Design review of an antibody Fv against a bacterial Roadblock/LAMTOR2 domain-containing protein

Target sequence: MYQILSELNKTSGITGSMLVGQDGIVIAADLHSGIQDDTVGALASSIISSVQKSLEMLKQTPLRQVTVEASQGKFFLTDVEVGVLVVTTEPSVNMGLVRLEIKNAAAKLKNR

Starting design: VH: EVKLVESGGGLVKPGGSLKLSCAASGFTFSSHIMSWVRQTPEKRLEWVATINGDGDSFYSLDSVKGRFTFFRDNARNTLYLQMSSLRSEDTAMYFCSRHKSGIGLDYWGQGTLVTVSS VL: DVLMTQTPLSLPVGLGDQASISCRSSQSLLSSNGNNYLEWYLQKPGQSPKLLIYKASNRFSGVPDRFSGSGSGTDFTLKISRVEAEDLGVYYCFQFFYDQNTFGGGTKLEIK

This is the structural model for those sequences.
Amino acid sequence: MYQILSELNKTSGITGSMLVGQDGIVIAADLHSGIQDDTVGALASSIISSVQKSLEMLKQTPLRQVTVEASQGKFFLTDVEVGVLVVTTEPSVNMGLVRLEIKNAAAKLKNR
Amino acid sequence: EVKLVESGGGLVKPGGSLKLSCAASGFTFSSHIMSWVRQTPEKRLEWVATINGDGDSFYSLDSVKGRFTFFRDNARNTLYLQMSSLRSEDTAMYFCSRHKSGIGLDYWGQGTLVTVSS
Amino acid sequence: DVLMTQTPLSLPVGLGDQASISCRSSQSLLSSNGNNYLEWYLQKPGQSPKLLIYKASNRFSGVPDRFSGSGSGTDFTLKISRVEAEDLGVYYCFQFFYDQNTFGGGTKLEIK
């Protein structure tokens, strides 16, 4: 698991990655921001839960990915079977490349 | 040894269609991100598209969106480029290449020539 | 789109001379993690391009140590300390830090 995150972090524009369990507990992390892993994990879990609830009300399930754009960067939250793959990026980033690399990493996490 | 062999190039009129193939061997094809890059007659290099290992995610050059379709058949170790609505500016040598995350385009085929001419 | 400008367009050089090739990007390729996401490729006559340098300064496997990459942000340089006949061809810089990945226009290294 850590090896998959480490390889993903080699991607241009990715600044960190983390795998969070469905209960919000960090399974593995390779973040390089100064934000604590537990804080990122809790935020990711909260965001995913809120979005899933909203999509159920709209009959737009299943949730595939959430993208959060902030002033210091972007967060990509991708549902994988074992939990949520969290990826942090630069504010200006190659979105096509990042999404493609995230999807490739997610597939490796599902196949183990 | 890693080997990539493109085929399917040829002469086509503007507005026409053509399907390129890239046969891969010497590595686990289904686990590797692949790209198409083209070289114009003026020797300018232009990235065309990048596609993930499963073939269900890609991104591409804006000028080919809606005209080019990118896919792969992992059972046959083959990458495909379906071109339609071809224009004279699509005339180029088309290379397939392997993308190694964090490093770049580490292996290239020899290319296949597409000429779009009236 | 990010414009990649190479200078010179043609570089005549004597065997054993030092060569210096410039690449300028219209936007910074420097990540907050300190990496510069710029690559250099060489296309020898009649051949496909080959990767030389990644992340601005890292030599790819098998590339002789007479090749060195440097620079940061928007200004990058490829140097060849002692040009050999096998170094002749067209050099391209490349970025994929931003969507719509772009190559430079090329610099032809040739014998004067």

The starting Fv sits against a target helix and the neighboring loops. H: and L: mark the binder's heavy and light chains, each numbered sequentially, and unprefixed residues belong to the target. None of these binders has been made or assayed, so all structures and binding effects are computed predictions.

The heavy chain covers the helix. H:I33, H:T50, H:N52 and H:Y59 gather around L100, H:S57 lies against K103, and H:S101 and the backbone of H:G53 hydrogen bond to E101 and N104, respectively. The light chain meets the loops at S12, E90 and N94, with CDR-L3 hydrogen bonding to N94 largely through its backbone. Each variant is compared with the reference, meaning the best design up to that point.

1. The first replacement is Y to W at position L:37 in CDR-L1, where the tyrosine rests on S12. The variant is predicted to bind better and becomes the reference. Tryptophan keeps S12 and also reaches T11, so its broader ring probably covers this loop more fully. Elsewhere, H:G102 gains a backbone hydrogen bond with K10, while L:S31 loses its bond to E90.

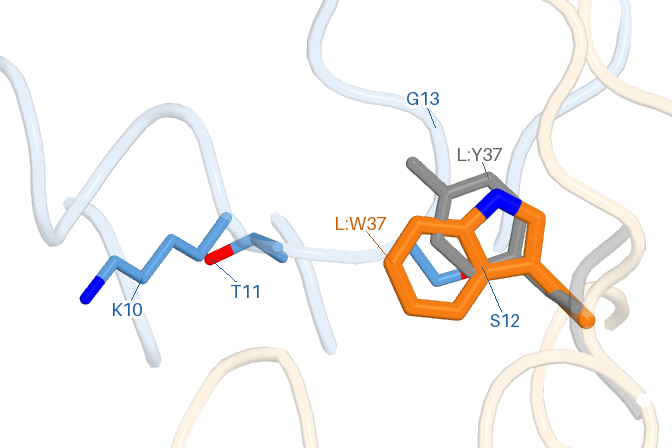
Y to W at position L:37 beside K10, T11, S12 and G13, with the old side chain in gray, the new one in orange and target residues in blue. Each close-up shows one of several predicted models, with close polar atoms joined by dashes; the text follows the consensus of the predictions, so the two can differ.

2. In CDR-H3, S to T at position H:101 alters a residue that hydrogen bonds to E101. Predicted affinity is higher, and the threonine is carried forward. It preserves that bond and adds packing against K10, T11 and E101, although the H:G102 bond to K10 disappears. The likely benefit is an extra methyl group that fills space without sacrificing the hydroxyl.

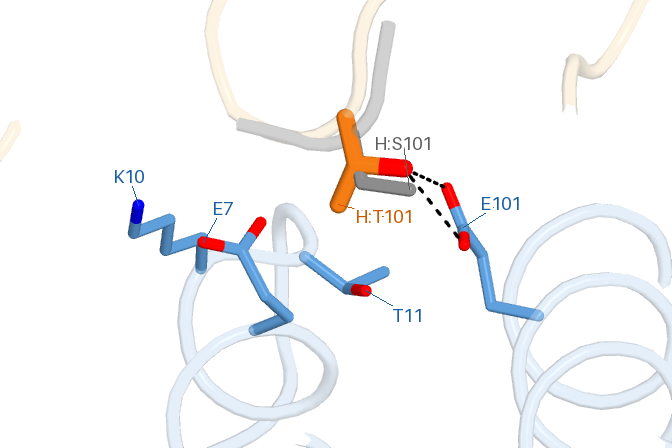
S to T at position H:101, shown with E7, K10, T11 and E101.

3. H:S57 in CDR-H2 lies against K103, and the replacement is S to Q at position H:57. The variant scores about level with the reference in silico, so serine stays. Glutamine touches L100 as well as K103, but the added reach of a neutral side chain seems to bring little.

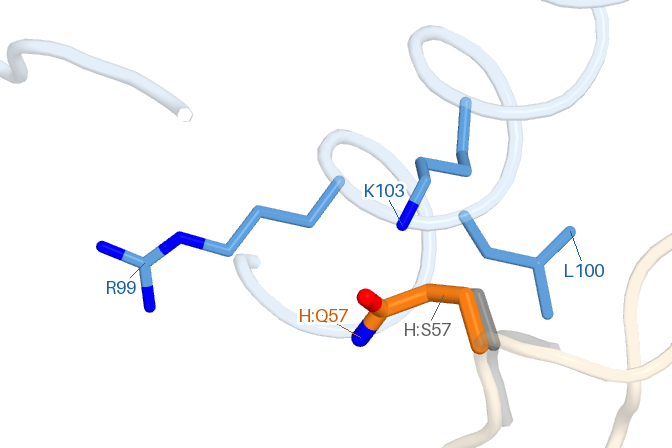
S to Q at position H:57, near R99, L100 and K103.

4. The replacement F to K at position L:97 removes a CDR-L3 ring that leans on E90, at a residue whose backbone pairs with that of N94. Predicted affinity is essentially unchanged, and the reference stands. The backbone bond survives, but lysine forms no salt bridge with E90, which L:S32 now packs against. L:F96 loses contact with S12, and L:Y98 its bond to N94. The backbone may matter more than the side chain here.

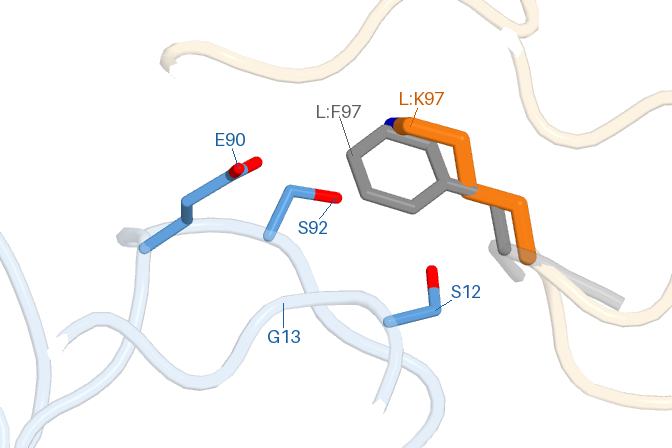
F to K at position L:97, with S12, G13, E90 and S92.

5. With S to D at position H:57, the serine next to K103 gives way to an acid. This variant outperforms the reference in silico and takes its place. Aspartate packs against R99, L100 and K103 and forms salt bridges with R99 and K103. Backbone hydrogen bonds also appear from H:F58 to R99 and from H:S31 to N104. Since glutamine also reached L100 without a predicted gain, charge complementarity is the likeliest explanation.

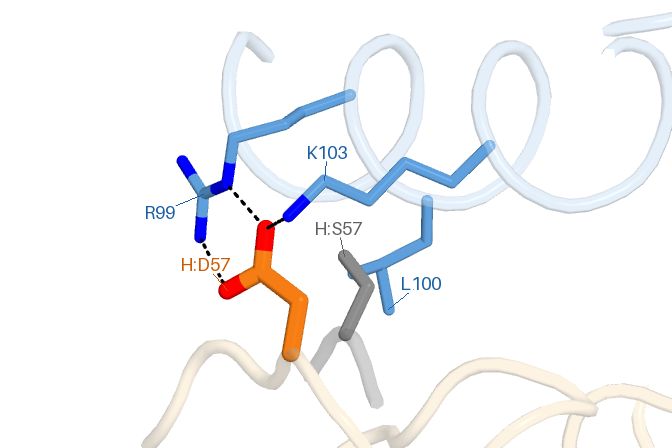
S to D at position H:57, alongside R99, L100 and K103.

6. H:T50 in CDR-H2 touches L100, and T to F at position H:50 puts a large ring there. The variant is expected to bind about as well as the reference and is not kept. Phenylalanine packs against L97 instead, and hydrogen bonds appear from H:H99 to E101 and from L:D99 to the M95 backbone. Meanwhile, H:S31 and H:I33 lose their contacts with N104, and H:Y59 no longer packs against N94. These gains and losses plausibly cancel.

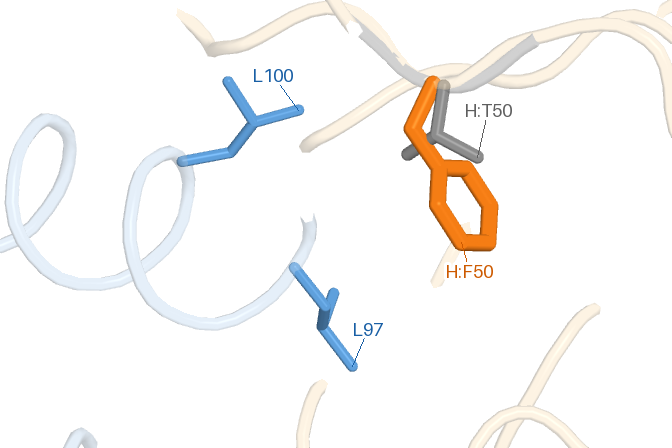
T to F at position H:50, shown with L97 and L100.

7. In CDR-H1, I to P at position H:33 replaces a side chain that spans L100, E101 and N104. The variant is predicted to bind worse, so isoleucine remains. Proline only grazes E101, and the H:G53 backbone loses its bond to N104. The small ring probably leaves this part of the helix uncovered, and its rigidity may also disturb the binder's backbone.

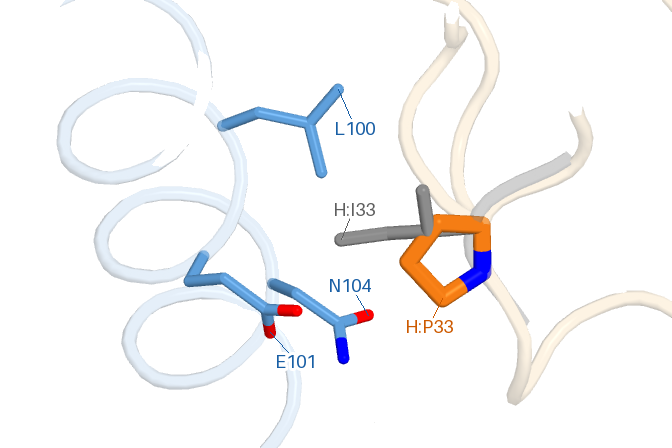
I to P at position H:33, facing L100, E101 and N104.

8. The replacement I to L at position H:51 concerns a CDR-H2 residue that hardly reaches L100. Predicted affinity holds steady, and the reference is retained. Leucine is just as marginal a contact, which suggests that the target barely senses this change of shape.

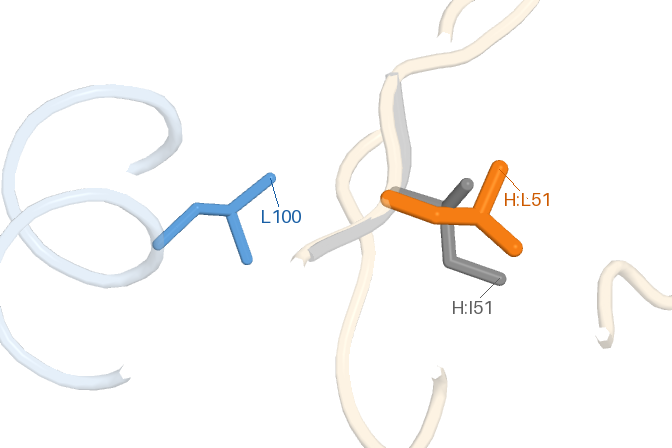
I to L at position H:51, with L100.

9. With I to R at position H:33, a long, positively charged side chain replaces the isoleucine lying on L100, E101 and N104. The variant is expected to be a much weaker binder and is set aside. The Fv shifts on the target, and arginine packs against I27 and hydrogen bonds to its backbone. H:S31 and H:G53 lose their bonds to N104, as does H:Y59 to N94. Arginine apparently cannot fit the original space, even with the acidic E101 nearby.

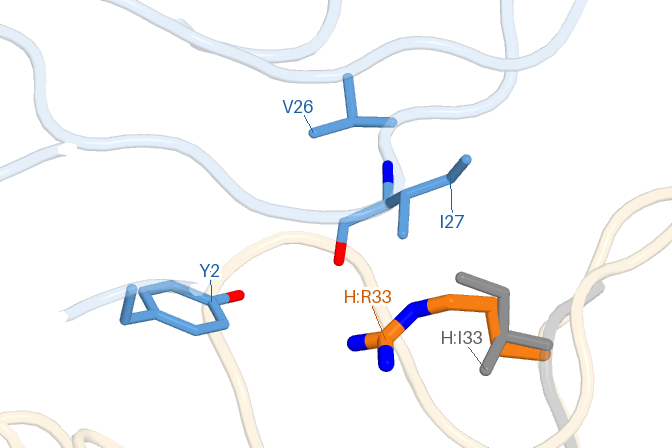
I to R at position H:33 near Y2, V26 and I27, with the previous binder overlaid on the new pose.

10. H:D54 in CDR-H2 only brushes N104 and A107, and the replacement is D to A at position H:54. The variant scores on a par with the reference in silico and is not adopted. Alanine retains just a faint contact with N104. The acid at this edge of the interface seems to contribute little.

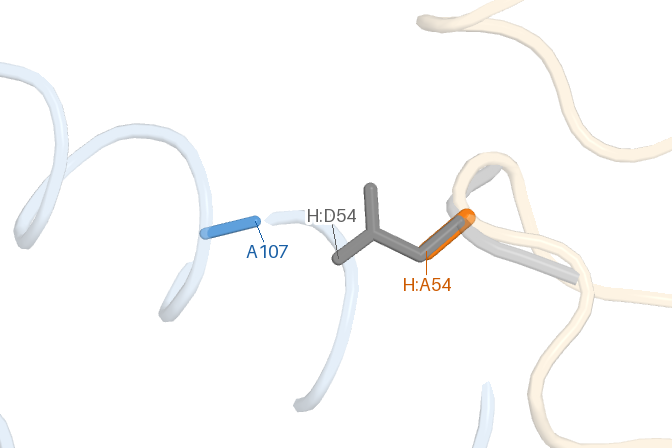
D to A at position H:54, beside A107.

11. In CDR-L3, F to Y at position L:96 adds a hydroxyl to a residue that packs against S12 and L97 and bonds to N94 through its backbone. No clear change in affinity is predicted, so phenylalanine stays. Tyrosine keeps these contacts, though L:Y98 loses its backbone bond to N94. The shared ring probably does the work, as the hydroxyl finds no partner on the target.

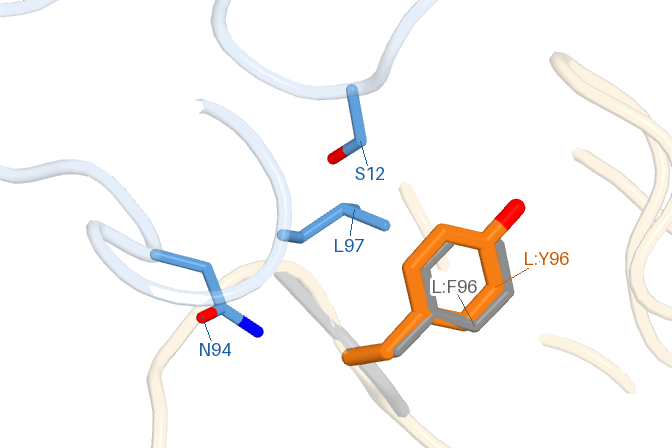
F to Y at position L:96, among S12, N94 and L97.

12. The replacement D to N at position H:56 neutralizes a CDR-H2 residue at the fringe of K103. The variant is predicted to bind much as the reference does, and aspartate is kept. Asparagine makes the same glancing contact. Charge presumably counts for little here because, unlike H:D57, this aspartate forms no salt bridge with the target.

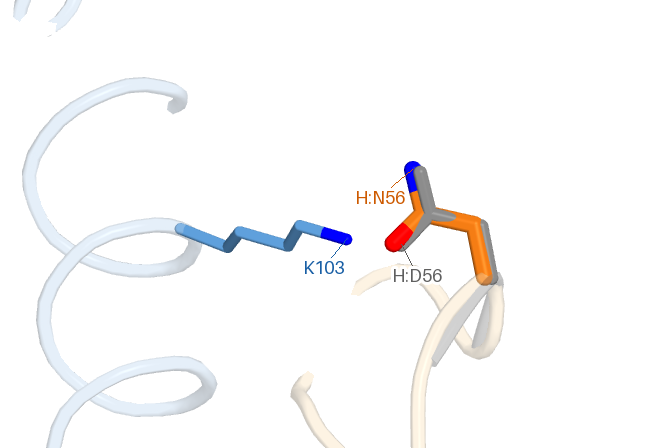
D to N at position H:56, next to K103.

13. H:T101 packs against K10, T11 and E101 and hydrogen bonds to E101, and T to L at position H:101 makes it fully nonpolar. This variant underperforms in silico, leaving threonine in place. Leucine keeps K10 and T11 and reaches E7, but loses E101 altogether. Extra hydrophobic bulk apparently cannot make up for the hydrogen bond that both serine and threonine supply.

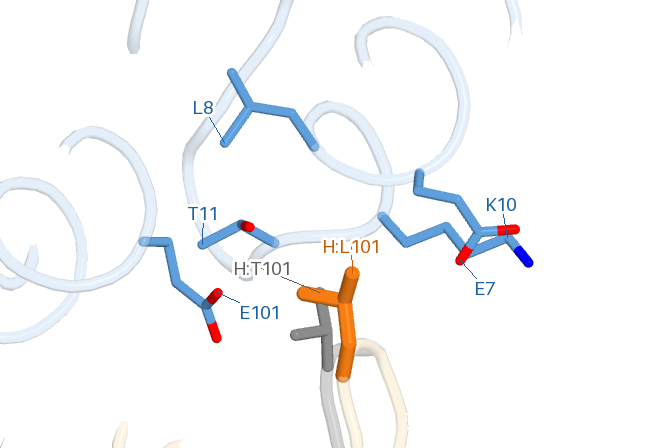
L in place of T at position H:101, with E7, L8, K10, T11 and E101.

14. With I to N at position H:33, an amide of similar size replaces the isoleucine covering L100, E101 and N104. Predicted affinity is about the same, and the reference does not change. Asparagine trades the packing for hydrogen bonds to E101 and N104, while H:S31 loses its bond to N104. Taken with proline and arginine, this suggests that the position needs a medium-sized residue that engages the helix, by either packing or hydrogen bonding.

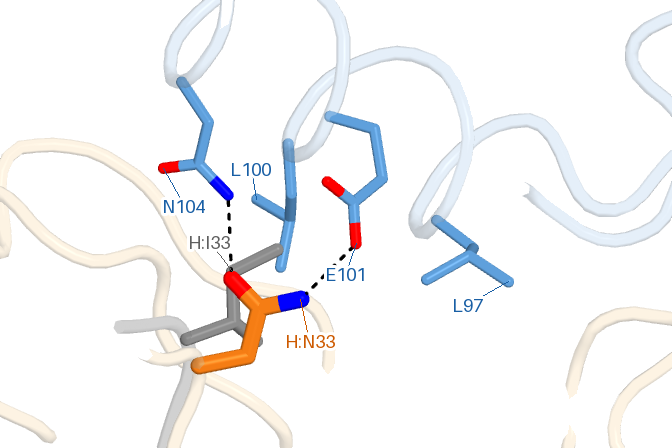
I to N at position H:33, shown with L97, L100, E101 and N104.

15. In CDR-H2, N to S at position H:52 shortens a side chain resting on L100. The variant is expected to be a weaker binder, so asparagine stays. Serine still touches L100, but the salt bridge with K103 passes from H:D57 to H:D54. The direct contact does not explain the result. Asparagine may help hold the loop so that H:D57 can reach both R99 and K103.

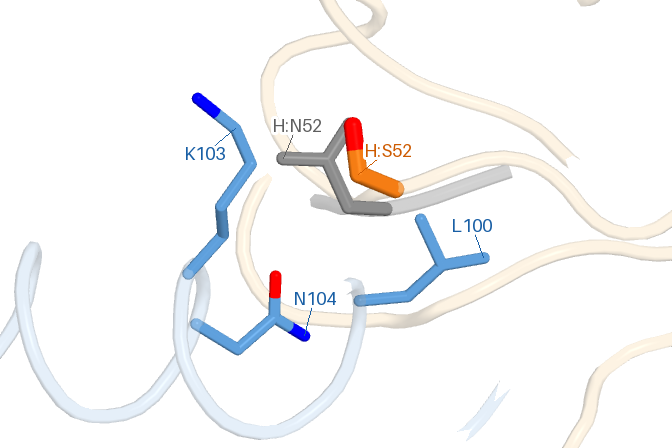
N to S at position H:52, near L100, K103 and N104.

The best design overall is variant 5, which combines Y to W at position L:37, S to T at position H:101 and S to D at position H:57. It is predicted to bind far better than the starting design, and its interface is modelled with confidence.

Final design: VH: EVKLVESGGGLVKPGGSLKLSCAASGFTFSSHIMSWVRQTPEKRLEWVATINGDGDDFYSLDSVKGRFTFFRDNARNTLYLQMSSLRSEDTAMYFCSRHKTGIGLDYWGQGTLVTVSS VL: DVLMTQTPLSLPVGLGDQASISCRSSQSLLSSNGNNWLEWYLQKPGQSPKLLIYKASNRFSGVPDRFSGSGSGTDFTLKISRVEAEDLGVYYCFQFFYDQNTFGGGTKLEIK

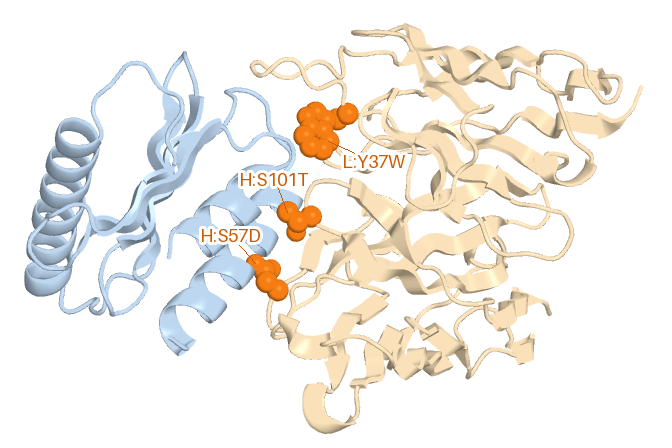
The whole final complex, with the target in pale blue, the binder in pale orange and the side chains that differ from the start as orange spheres.

The predictions favor a binder that surrounds L100 and satisfies the polar residues around it. They favor an acid at H:57 for R99 and K103, a small hydroxyl-bearing side chain at H:101 for E101, with threonine preferred, and a broad aromatic ring at L:37 over T11 and S12. H:33 suits a medium-sized residue such as isoleucine or asparagine, and H:52 does better with asparagine than serine. The favored design also retains H:Y59 across N94, G96, L97 and L100, an aromatic ring at L:96, the L:S32 bonds to E90, and the backbone bonds from CDR-L3 to N94 and from H:G53 to N104.

The replacements tried at H:50, H:51, H:54, H:56, L:96 and L:97 make little predicted difference. The predictions argue against proline and especially arginine at H:33, against leucine in place of the hydroxyl-bearing residue at H:101, and probably against loop changes that separate H:D57 from K103.